# Mutating a minibinder against a DUF222 domain-containing protein

A single tryptophan marks this site, set among helices and loops that mix aliphatic side chains, prolines and arginines. The target was a DUF222 domain-containing protein from Nocardioidaceae, and the binder was an 89-residue helical miniprotein. Every structure and binding effect here was predicted from modelled interfaces, and none was measured.

Target sequence: MNLSATYGDRAALQREIRGPQWFASEETTGGRDEHTGLEVEVDATGWPVRVGALTAVAPELRDAAGLRGALERAIGGAVLGHLARNAERRRLSPAEIERGRELVEGRRRLVPPPYYRAAPLVAPDGPVQPRPAWRDDRLDRTVTGTSRDGELRIELGYVDGLRRLEADAQFLATAPADLLRHALNEAFTDAQEGGRR

Starting binder: MSLVKSLYFMEFILEFLFFFFLINLDVDNFDKQVEKYEKKMDQLIKQILKKYNLSKKNKKKLKKIVEKEVENGKKVFKEVKKREKKRRR

Computed backbone of the complex, before any changes:
């Protein structure tokens, strides 16, 4: 499997952040927003791939904030699916043991994701890692995807998925379900292609 | 507050706690160390559940993921304890 052809640079970044237990594959997981019924398939890096069949448009989907909320909930469910799969497959490998040894010996730093600034939720009693000397610009990288007619625009982060959704208000207010689905899928496809470069 | 961001933060904290306790594992106080590890993991679950209004299905998935990670971590701690006691002999 050529992960770089599927995910571009974000596969390498995901492994750096999550360590050797992260498994990338072309297999997607699905998630469903129980409030609106919106379904989405999500790749192993947390990016949406496609919306499932949509037969009716719940009122919450008729504005950008509601649509973003529904997408975020559906994507979150799908990401939980990937995390559950990784937890089921987790084994103590020589690479994971070496990662632990590197941390103990100070050859590897435990770098928090960019959206967490404070100490971990749990305060460790052990030695504090050296102060962060370095930001990785890739942690803030995004790609924009736009539907063909410009009705929808999304911004996907390399490590945190959906960041932003903008949509034409008239389009959201009136679009039939199949047009809404197609516009979302066009935006997802556009972003996915941008992420492969 | 993105749910996806919170889930990745959870994954990061699980890894951090596991290696933190592995690095500082005191085989002479093993049961207390494992209890502290379990307590910290439980605190993490509670904080995520309190901050984010997850669906019932997603709460169950989250709890299962963390329980699995705790079980895996404890197995590693037991293996390290066994090897350390053998080395001391």
């Amino acid at each position: 499997m050529n992960l770089s052809a599927t995910y571009g640079d974000r596969a390498a970044l995901q492994r750096e952040i999550r360590g050797p237990q992260w498994f990338a594959s072309e297999e997607t997981t699905g998630g469903r927003d129980e409030h609106t019924g919106l379904e989405v398939e999500v790749d192993a890096t947390g990016w949406p791939v496609r919306v499932g069949a949509l037969t009716a448009v719940a009122p919450e989907l008729r504005d950008a904030a509601g649509l973003r909320g529904a997408l975020e909930r559906a994507i979150g469910g799908a990401v939980l699916g990937h995390l559950a799969r990784n937890a089921e497959r987790r084994r103590l490998s020589p690479a994971e043991i070496e990662r632990g040894r590197e941390l103990v010996e100070g050859r590897r730093r435990l770098v928090p994701p960019p959206y967490y600034r404070a100490a971990p939720l749990v305060a460790p009693d052990g030695p504090v890692q050296p102060r962060p000397a370095w930001r990785d610009d890739r942690l803030d990288r995004t790609v924009t995807g736009t539907s063909r007619d410009g009705e929808l625009r999304i911004e996907l982060g390399y490590v945190d998925g959906l960041r932003r959704l903008e949509a034409d208000a008239q389009f959201l207010a009136t679009a039939p379900a199949d047009l809404l689905r197609h516009a979302l899928n066009e935006a997802f496809t556009d972003a996915q292609e941008g992420g492969r470069r | 507050m993105s749910l996806v961001k919170s889930l990745y933060f959870m994954e990061f904290i699980l890894e951090f706690l596991f290696f933190f306790f592995l690095i500082n594992l005191d085989v002479d106080n093993f049961d207390k160390q494992v209890e502290k590890y379990e307590k910290k993991m439980d605190q993490l679950i509670k904080q995520i559940l309190k901050k984010y209004n997850l669906s019932k299905k997603n709460k169950k998935k989250l709890k299962k993921i963390v329980e699995k990670e705790v079980e895996n971590g404890k197995k590693v701690f037991k293996e390290v304890k066994k090897r350390e006691k053998k080395r001391r002999r």

The binder's first helix ran from target V79 and D160 to L103 and L110, while its third lay along target L80, A84, A87 and L92. Each round mutated the parent sequence, meaning the best binder so far, and was compared with it.

## Round 1: S2K, Y8K, F16D

With S2K, Y8K and F16D, predicted binding was weaker, and the mutations were dropped. In the first helix, binder Y8 had packed against target R18 and V79 and hydrogen-bonded to the T45 backbone, while binder F16 rested on target L110. Binder S2 had only grazed the surface. The variant had no reliable pose, possibly because charges had replaced two packing rings.

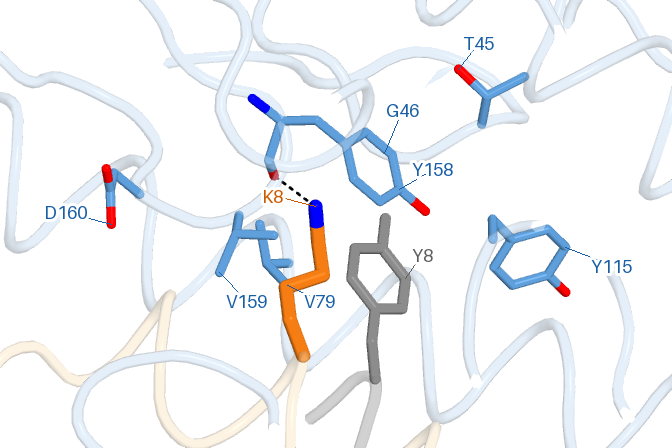
Y8K near target T45, V79 and D160, with the old side chain gray, the new one orange and target residues blue. Each close-up shows one of several predicted models, with close polar atoms joined by dashes; a bond that most other predictions lack is treated as absent in the text.

## Round 2: K40E, N72H

K40E and N72H improved the modelled interface and entered the parent sequence. In the third helix, binder N72 had brushed target A87 and R90, whereas H72 packed on R90 and hydrogen-bonded to it, as a polar ring can. In the second helix, binder E40 lost the lysine's contact with target V122. The pose also shifted, so the histidine was a plausible but unproven cause.

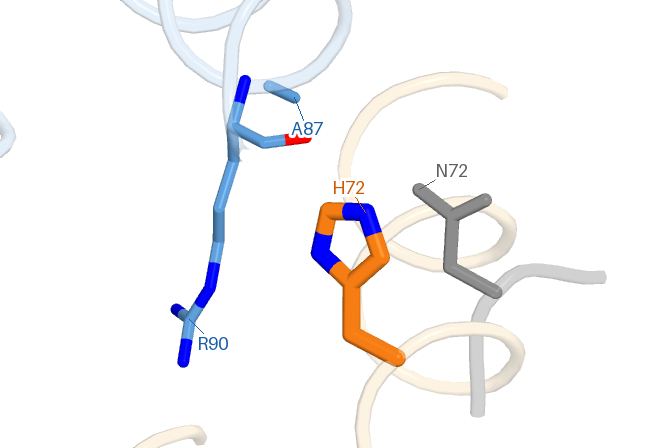
N72H beside target A87 and R90.

## Round 3: F9Y, I65F, E79Q

The combination of F9Y, I65F and E79Q was expected to hurt badly and was discarded. Binder F9 had packed on target A119, binder I65 on target L83 and A84, and binder E79 on target I97. No trustworthy pose emerged. A phenylalanine at 65 may have crowded the helical surface, though it was not tested alone.

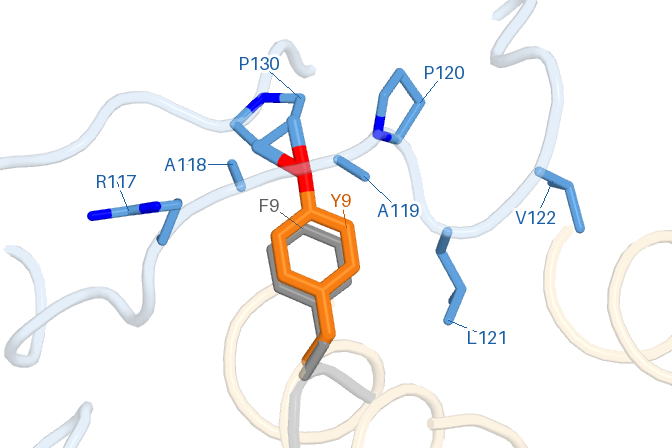
F9Y with target A119, P120 and L121.

## Round 4: L22A, E79K, R87Q

L22A, E79K and R87Q gave a much weaker predicted binder that could not be placed with confidence, so the parent sequence stayed. Binder L22 had covered target G100, which alanine would reach less easily, and the charge of binder E79, beside target I97, was reversed. Removing binder R87 from near the like-charged target R101 did not rescue the set.

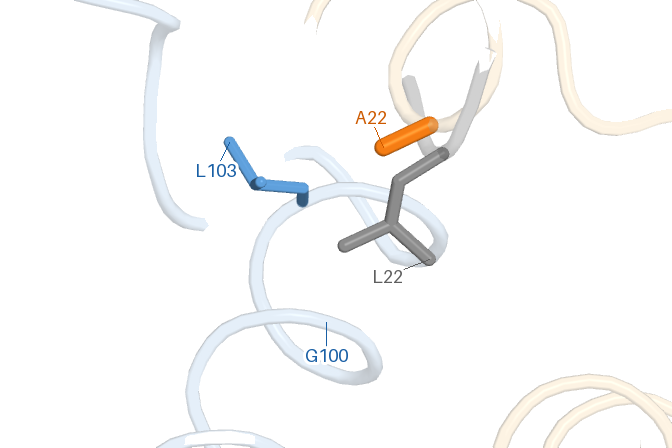
L22A overlaid on the parent pose near target G100 and L103.

## Round 5: S2K, E79Q

Under S2K and E79Q the modelled interface deteriorated sharply, leaving no dependable pose, and both were rejected. Binder S2, in the N-terminal loop, had scarcely reached target D160, and binder E79 had lain against target I97. These modest contacts did not explain so large a loss.

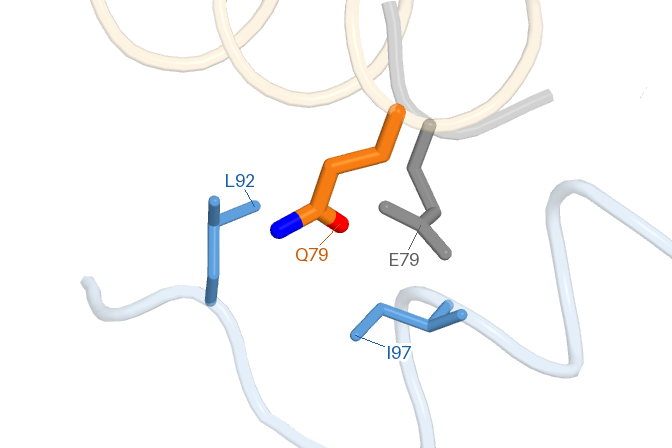
E79Q near target L92 and I97.

## Round 6: F20V, E79T

Predicted binding fell steeply with F20V and E79T, and neither was kept. Binder F20 had no stable target contact in this parent, while binder E79 packed on target I97. Both replacements are β-branched and may have strained their helices. Like every earlier variant at 79, this one lacked a credible pose, but E79 had never been changed alone.

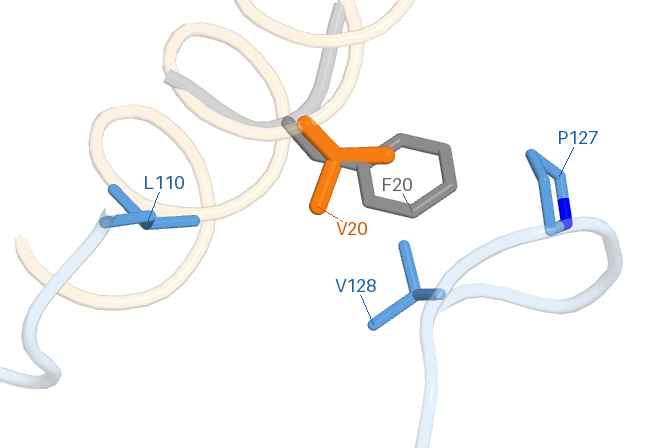
F20V overlaid on the parent pose near target L110, P127 and V128.

## Round 7: V80L

V80L was expected to help and joined the parent sequence. Binder V80, in the third helix, had just reached target R101, and the leucine made no persistent contact. Elsewhere, binder E11 gained packing on target R18, and binder K61 a hydrogen bond to the target G77 backbone. The benefit may have been indirect, since leucine suits a helix better than valine.

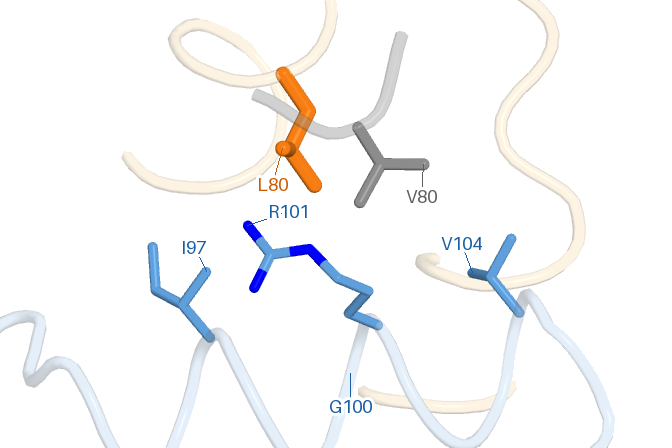
V80L near target I97, G100, R101 and V104.

## Round 8: E15D, I48V

E15D with I48V was expected to be a far weaker binder and was set aside. Binder E15 had skimmed target I17, and binder I48, in the second helix, had packed on target L121. No convincing pose remained. Each mutation removed one carbon, perhaps costing both reach and helix stability.

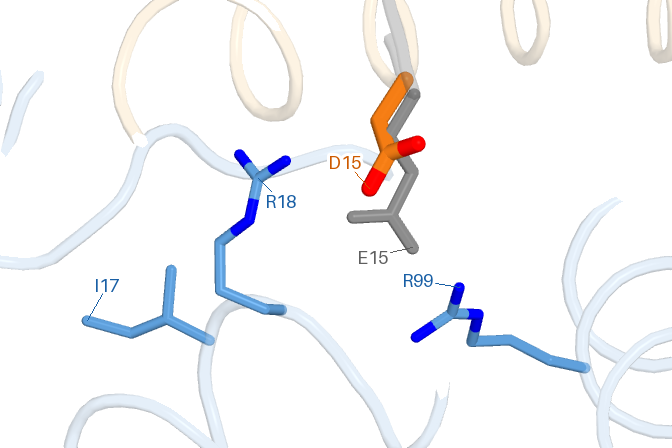
E15D overlaid on the parent pose near target I17, R18 and R99.

## Round 9: F20Y, E40G

The modelled interface deteriorated with F20Y and E40G, so the parent sequence stood. The ring at binder position 20 exchanged a glancing contact with target L110 for one with G126, and position 40 stayed clear of the target. As the pose shifted, binder K5 gained a salt bridge to target D160, but binder F19 and I23 lost target R99 and L110, respectively. Glycine may have loosened the second helix.

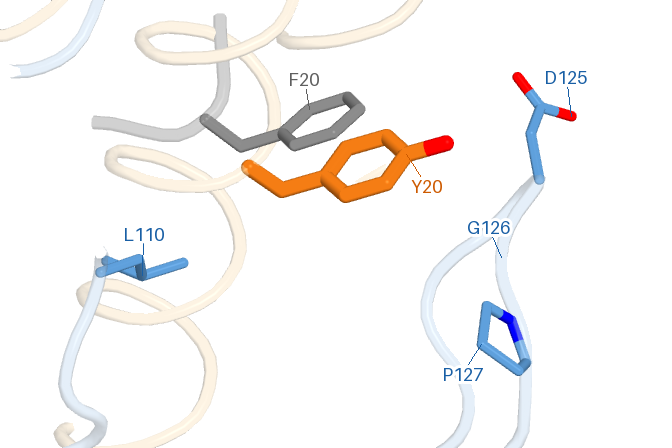
F20Y with target L110 and G126.

## Round 10: K57H

K57H weakened predicted binding and was not retained. At this third-helix position, lysine and histidine both lay at the edge of contact with target E34. Binder L7 gained packing on target G76, while binder E11 lost its packing on target R18. Giving up a positive charge near a glutamate may have removed some longer-range attraction.

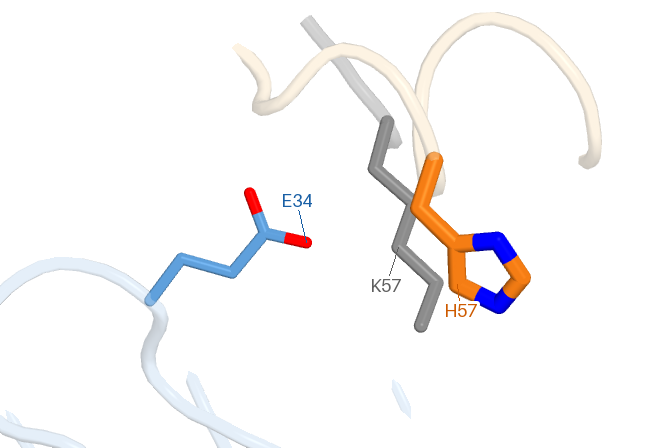
K57H beside target E34.

## Round 11: F9L, E11D

F9L and E11D were expected to hurt severely and went no further. Binder F9 had packed on target Y115, and binder E11 had packed on target R18 and L83 and formed a salt bridge with R18. The variant's placement was uncertain. Aspartate keeps the charge but may be too short to do both jobs, and the lost ring could also have mattered.

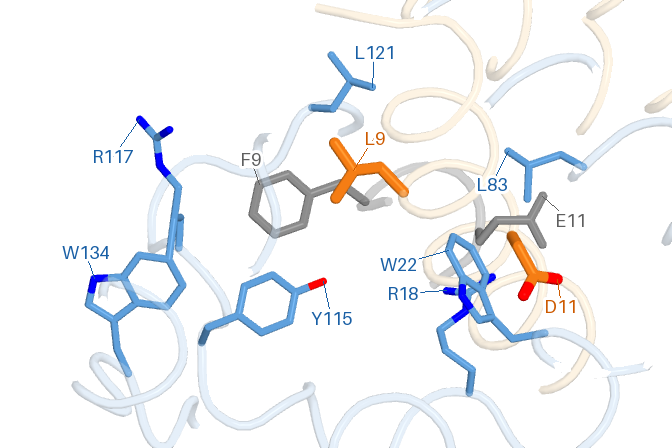
E11D and F9L overlaid on the parent pose near target R18, L83 and Y115.

## Round 12: S2A

S2A alone made predicted binding much weaker, so the serine stayed. In this parent, binder S2 hydrogen-bonded to the backbone of target D160, whereas alanine only brushed target E72. The pose shifted, and binder E11 lost target L83. The small hydroxyl therefore seemed to anchor the start of the first helix.

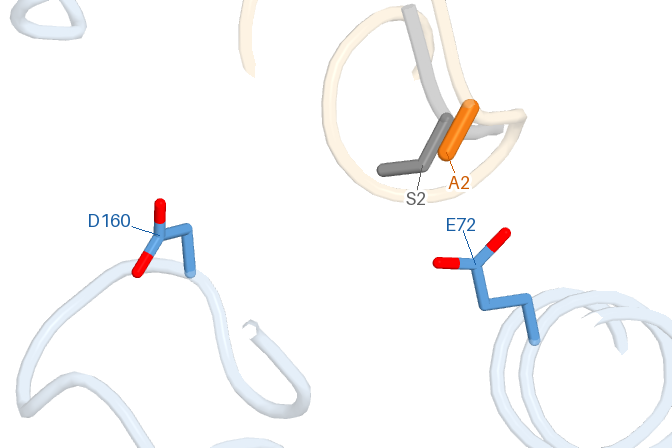
S2A with target E72 and D160.

## Round 13: E40R, I48E

With E40R and I48E, the modelled interface deteriorated greatly, and the pair was discarded. Unlike the glutamate, binder R40 reached the target, packing on P124 and hydrogen-bonding to the P124 and P127 backbones. Binder position 48 traded packing on target L121 for a salt bridge with R131. The pose moved, adding contacts elsewhere but separating binder L7 from target V79 and binder I23 from target L110. The new contacts apparently could not replace that hydrophobic packing.

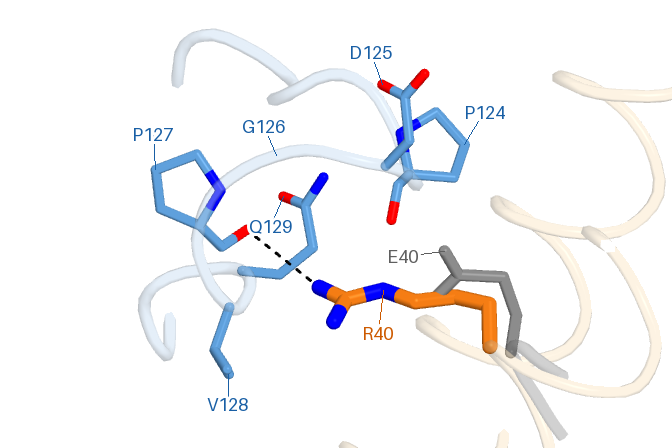
E40R beside target P124 and P127.

## Round 14: L3A, I23P

L3A and I23P produced a far weaker predicted binder with no reliable pose, and the parent sequence was unchanged. At opposite ends of the first helix, binder L3 had covered target G76 and binder I23 had packed on target L103 and L110. Alanine offers less surface, and proline may have distorted the helix end.

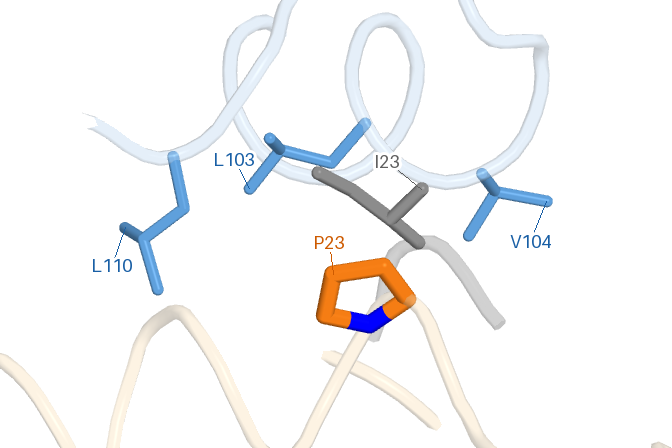
I23P near target L103, V104 and L110.

## Round 15: Y8Q, F12K, F16M

Together, Y8Q, F12K and F16M were expected to hurt greatly and were rejected. Binder Y8 had packed on target Q14, W22 and V159, binder F12 on target I17 and P113, and binder F16 on target L110. Replacing this stripe of rings with flexible chains probably removed too much packing, and the complex could not be modelled with confidence.

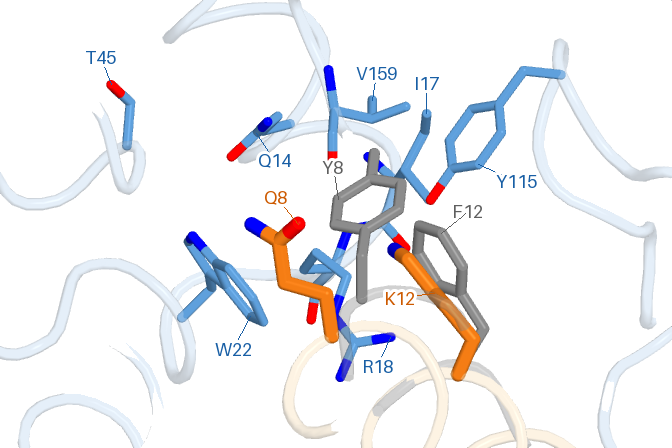
Y8Q and F12K overlaid on the parent pose near target I17, W22 and V159.

## Round 16: F19E, I23K

F19E and I23K made predicted binding much stronger and were carried forward. Binder F19 had packed on target R99, L103 and L110, while E19 kept L103 and formed a salt bridge with R99. Binder K23 retained the isoleucine's contact with target L110 but not L103. Binder F12 gained target P112 and P114, and binder F16 gained target V111, although binder E11 lost target R18. Long charged side chains may suit this patch because their stems can pack while their tips meet water or an opposite charge.

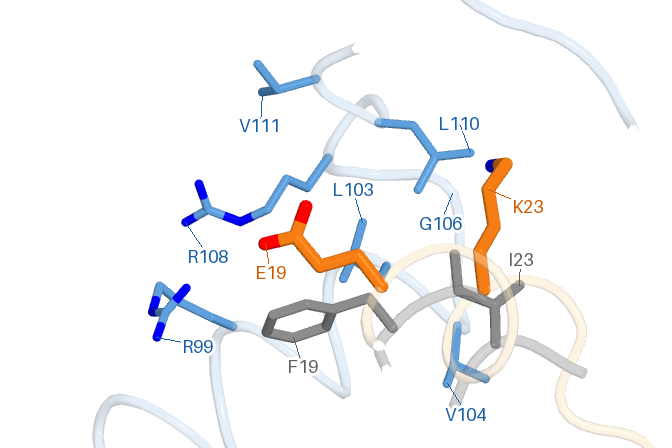
F19E and I23K with target R99, L103 and L110.

## Round 17: F16Y, K61L, I65V

The modelled interface improved with F16Y, K61L and I65V, which gave the next parent sequence. Binder Y16 kept the phenylalanine's packing on target L110 through P113 but not P124. Binder L61 gave up the lysine's hydrogen bond to target G77 and packed on target L80 and G81. Binder V65 held target L83 and A84 while releasing L80, and binder E69 gained target A87. Compact aliphatic groups may fit this helical face well, but no single mutation could be credited.

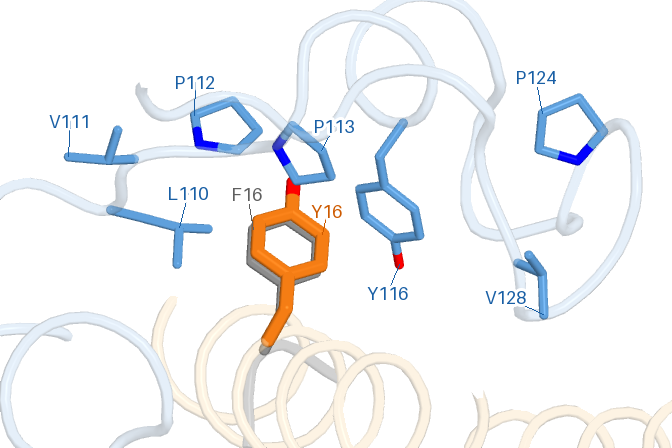
F16Y against target L110, V111, P112 and P113.

## Round 18: F12Q

F12Q left predicted binding essentially unchanged and was not adopted. Binder F12 had packed on target P113, whereas Q12 packed on P114 and hydrogen-bonded to the target I17 backbone. Binder I13 and Q47 also gained contacts around target L121. These gains may have offset the loss of the ring.

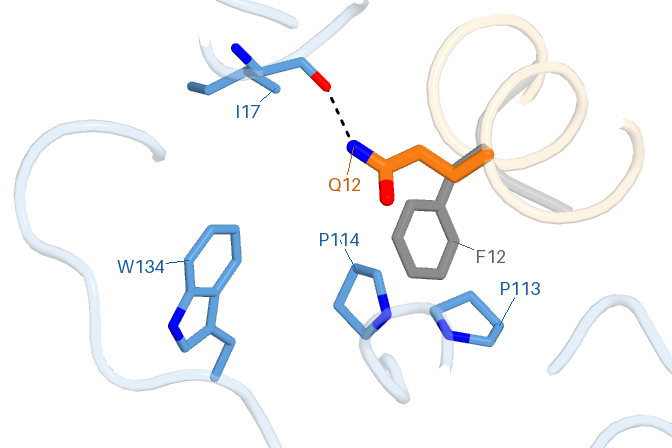
F12Q with target I17, P113 and P114.

## The final design

The best design came from round 17 and carried F16Y, F19E, I23K, K40E, K61L, I65V, N72H and V80L. Its modelled interface was confident, and it was expected to be a much stronger binder than the start.

Final binder: MSLVKSLYFMEFILEYLFEFFLKNLDVDNFDKQVEKYEKEMDQLIKQILKKYNLSKKNKKLLKKVVEKEVEHGKKVFKELKKREKKRRR

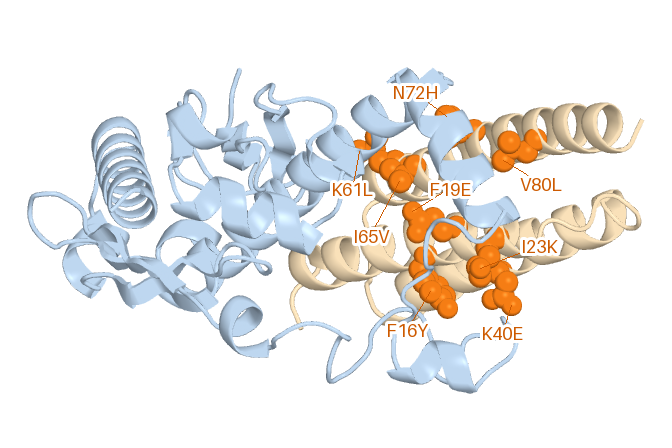
The final complex, with the target pale blue, the binder pale orange and side chains that differ from the start shown as orange spheres.

## What this target wants

Along the binder's first helix, the predictions favored a serine at 2 to bond with the target D160 backbone, and aliphatic residues at 3, 4 and 7 over target I75 to L80. They favored rings at 8, against target W22, and at 16, against target L110 to P113, while 12 tolerated glutamine. Long charged side chains at 19 and 23 jointly suited target L103 and L110, although the salt bridge to R99 was absent from the final model.

Along the third helix, the preferred designs had leucine at 61 and valine at 65 over target L80 to A84, a histidine at 72 beside target R90, and leucine at 80. Lysine was preferred to histidine at 57. Much of the support for other positions came from combined mutations.

The predictions argued against removing the hydroxyl at 2 or stripping several rings at once. Less certainly, they disfavored shortening E11 or E15, replacing E79 or I48, and putting proline or glycine in the helices. Extra polar contacts did not compensate when the modelled pose lost its hydrophobic packing.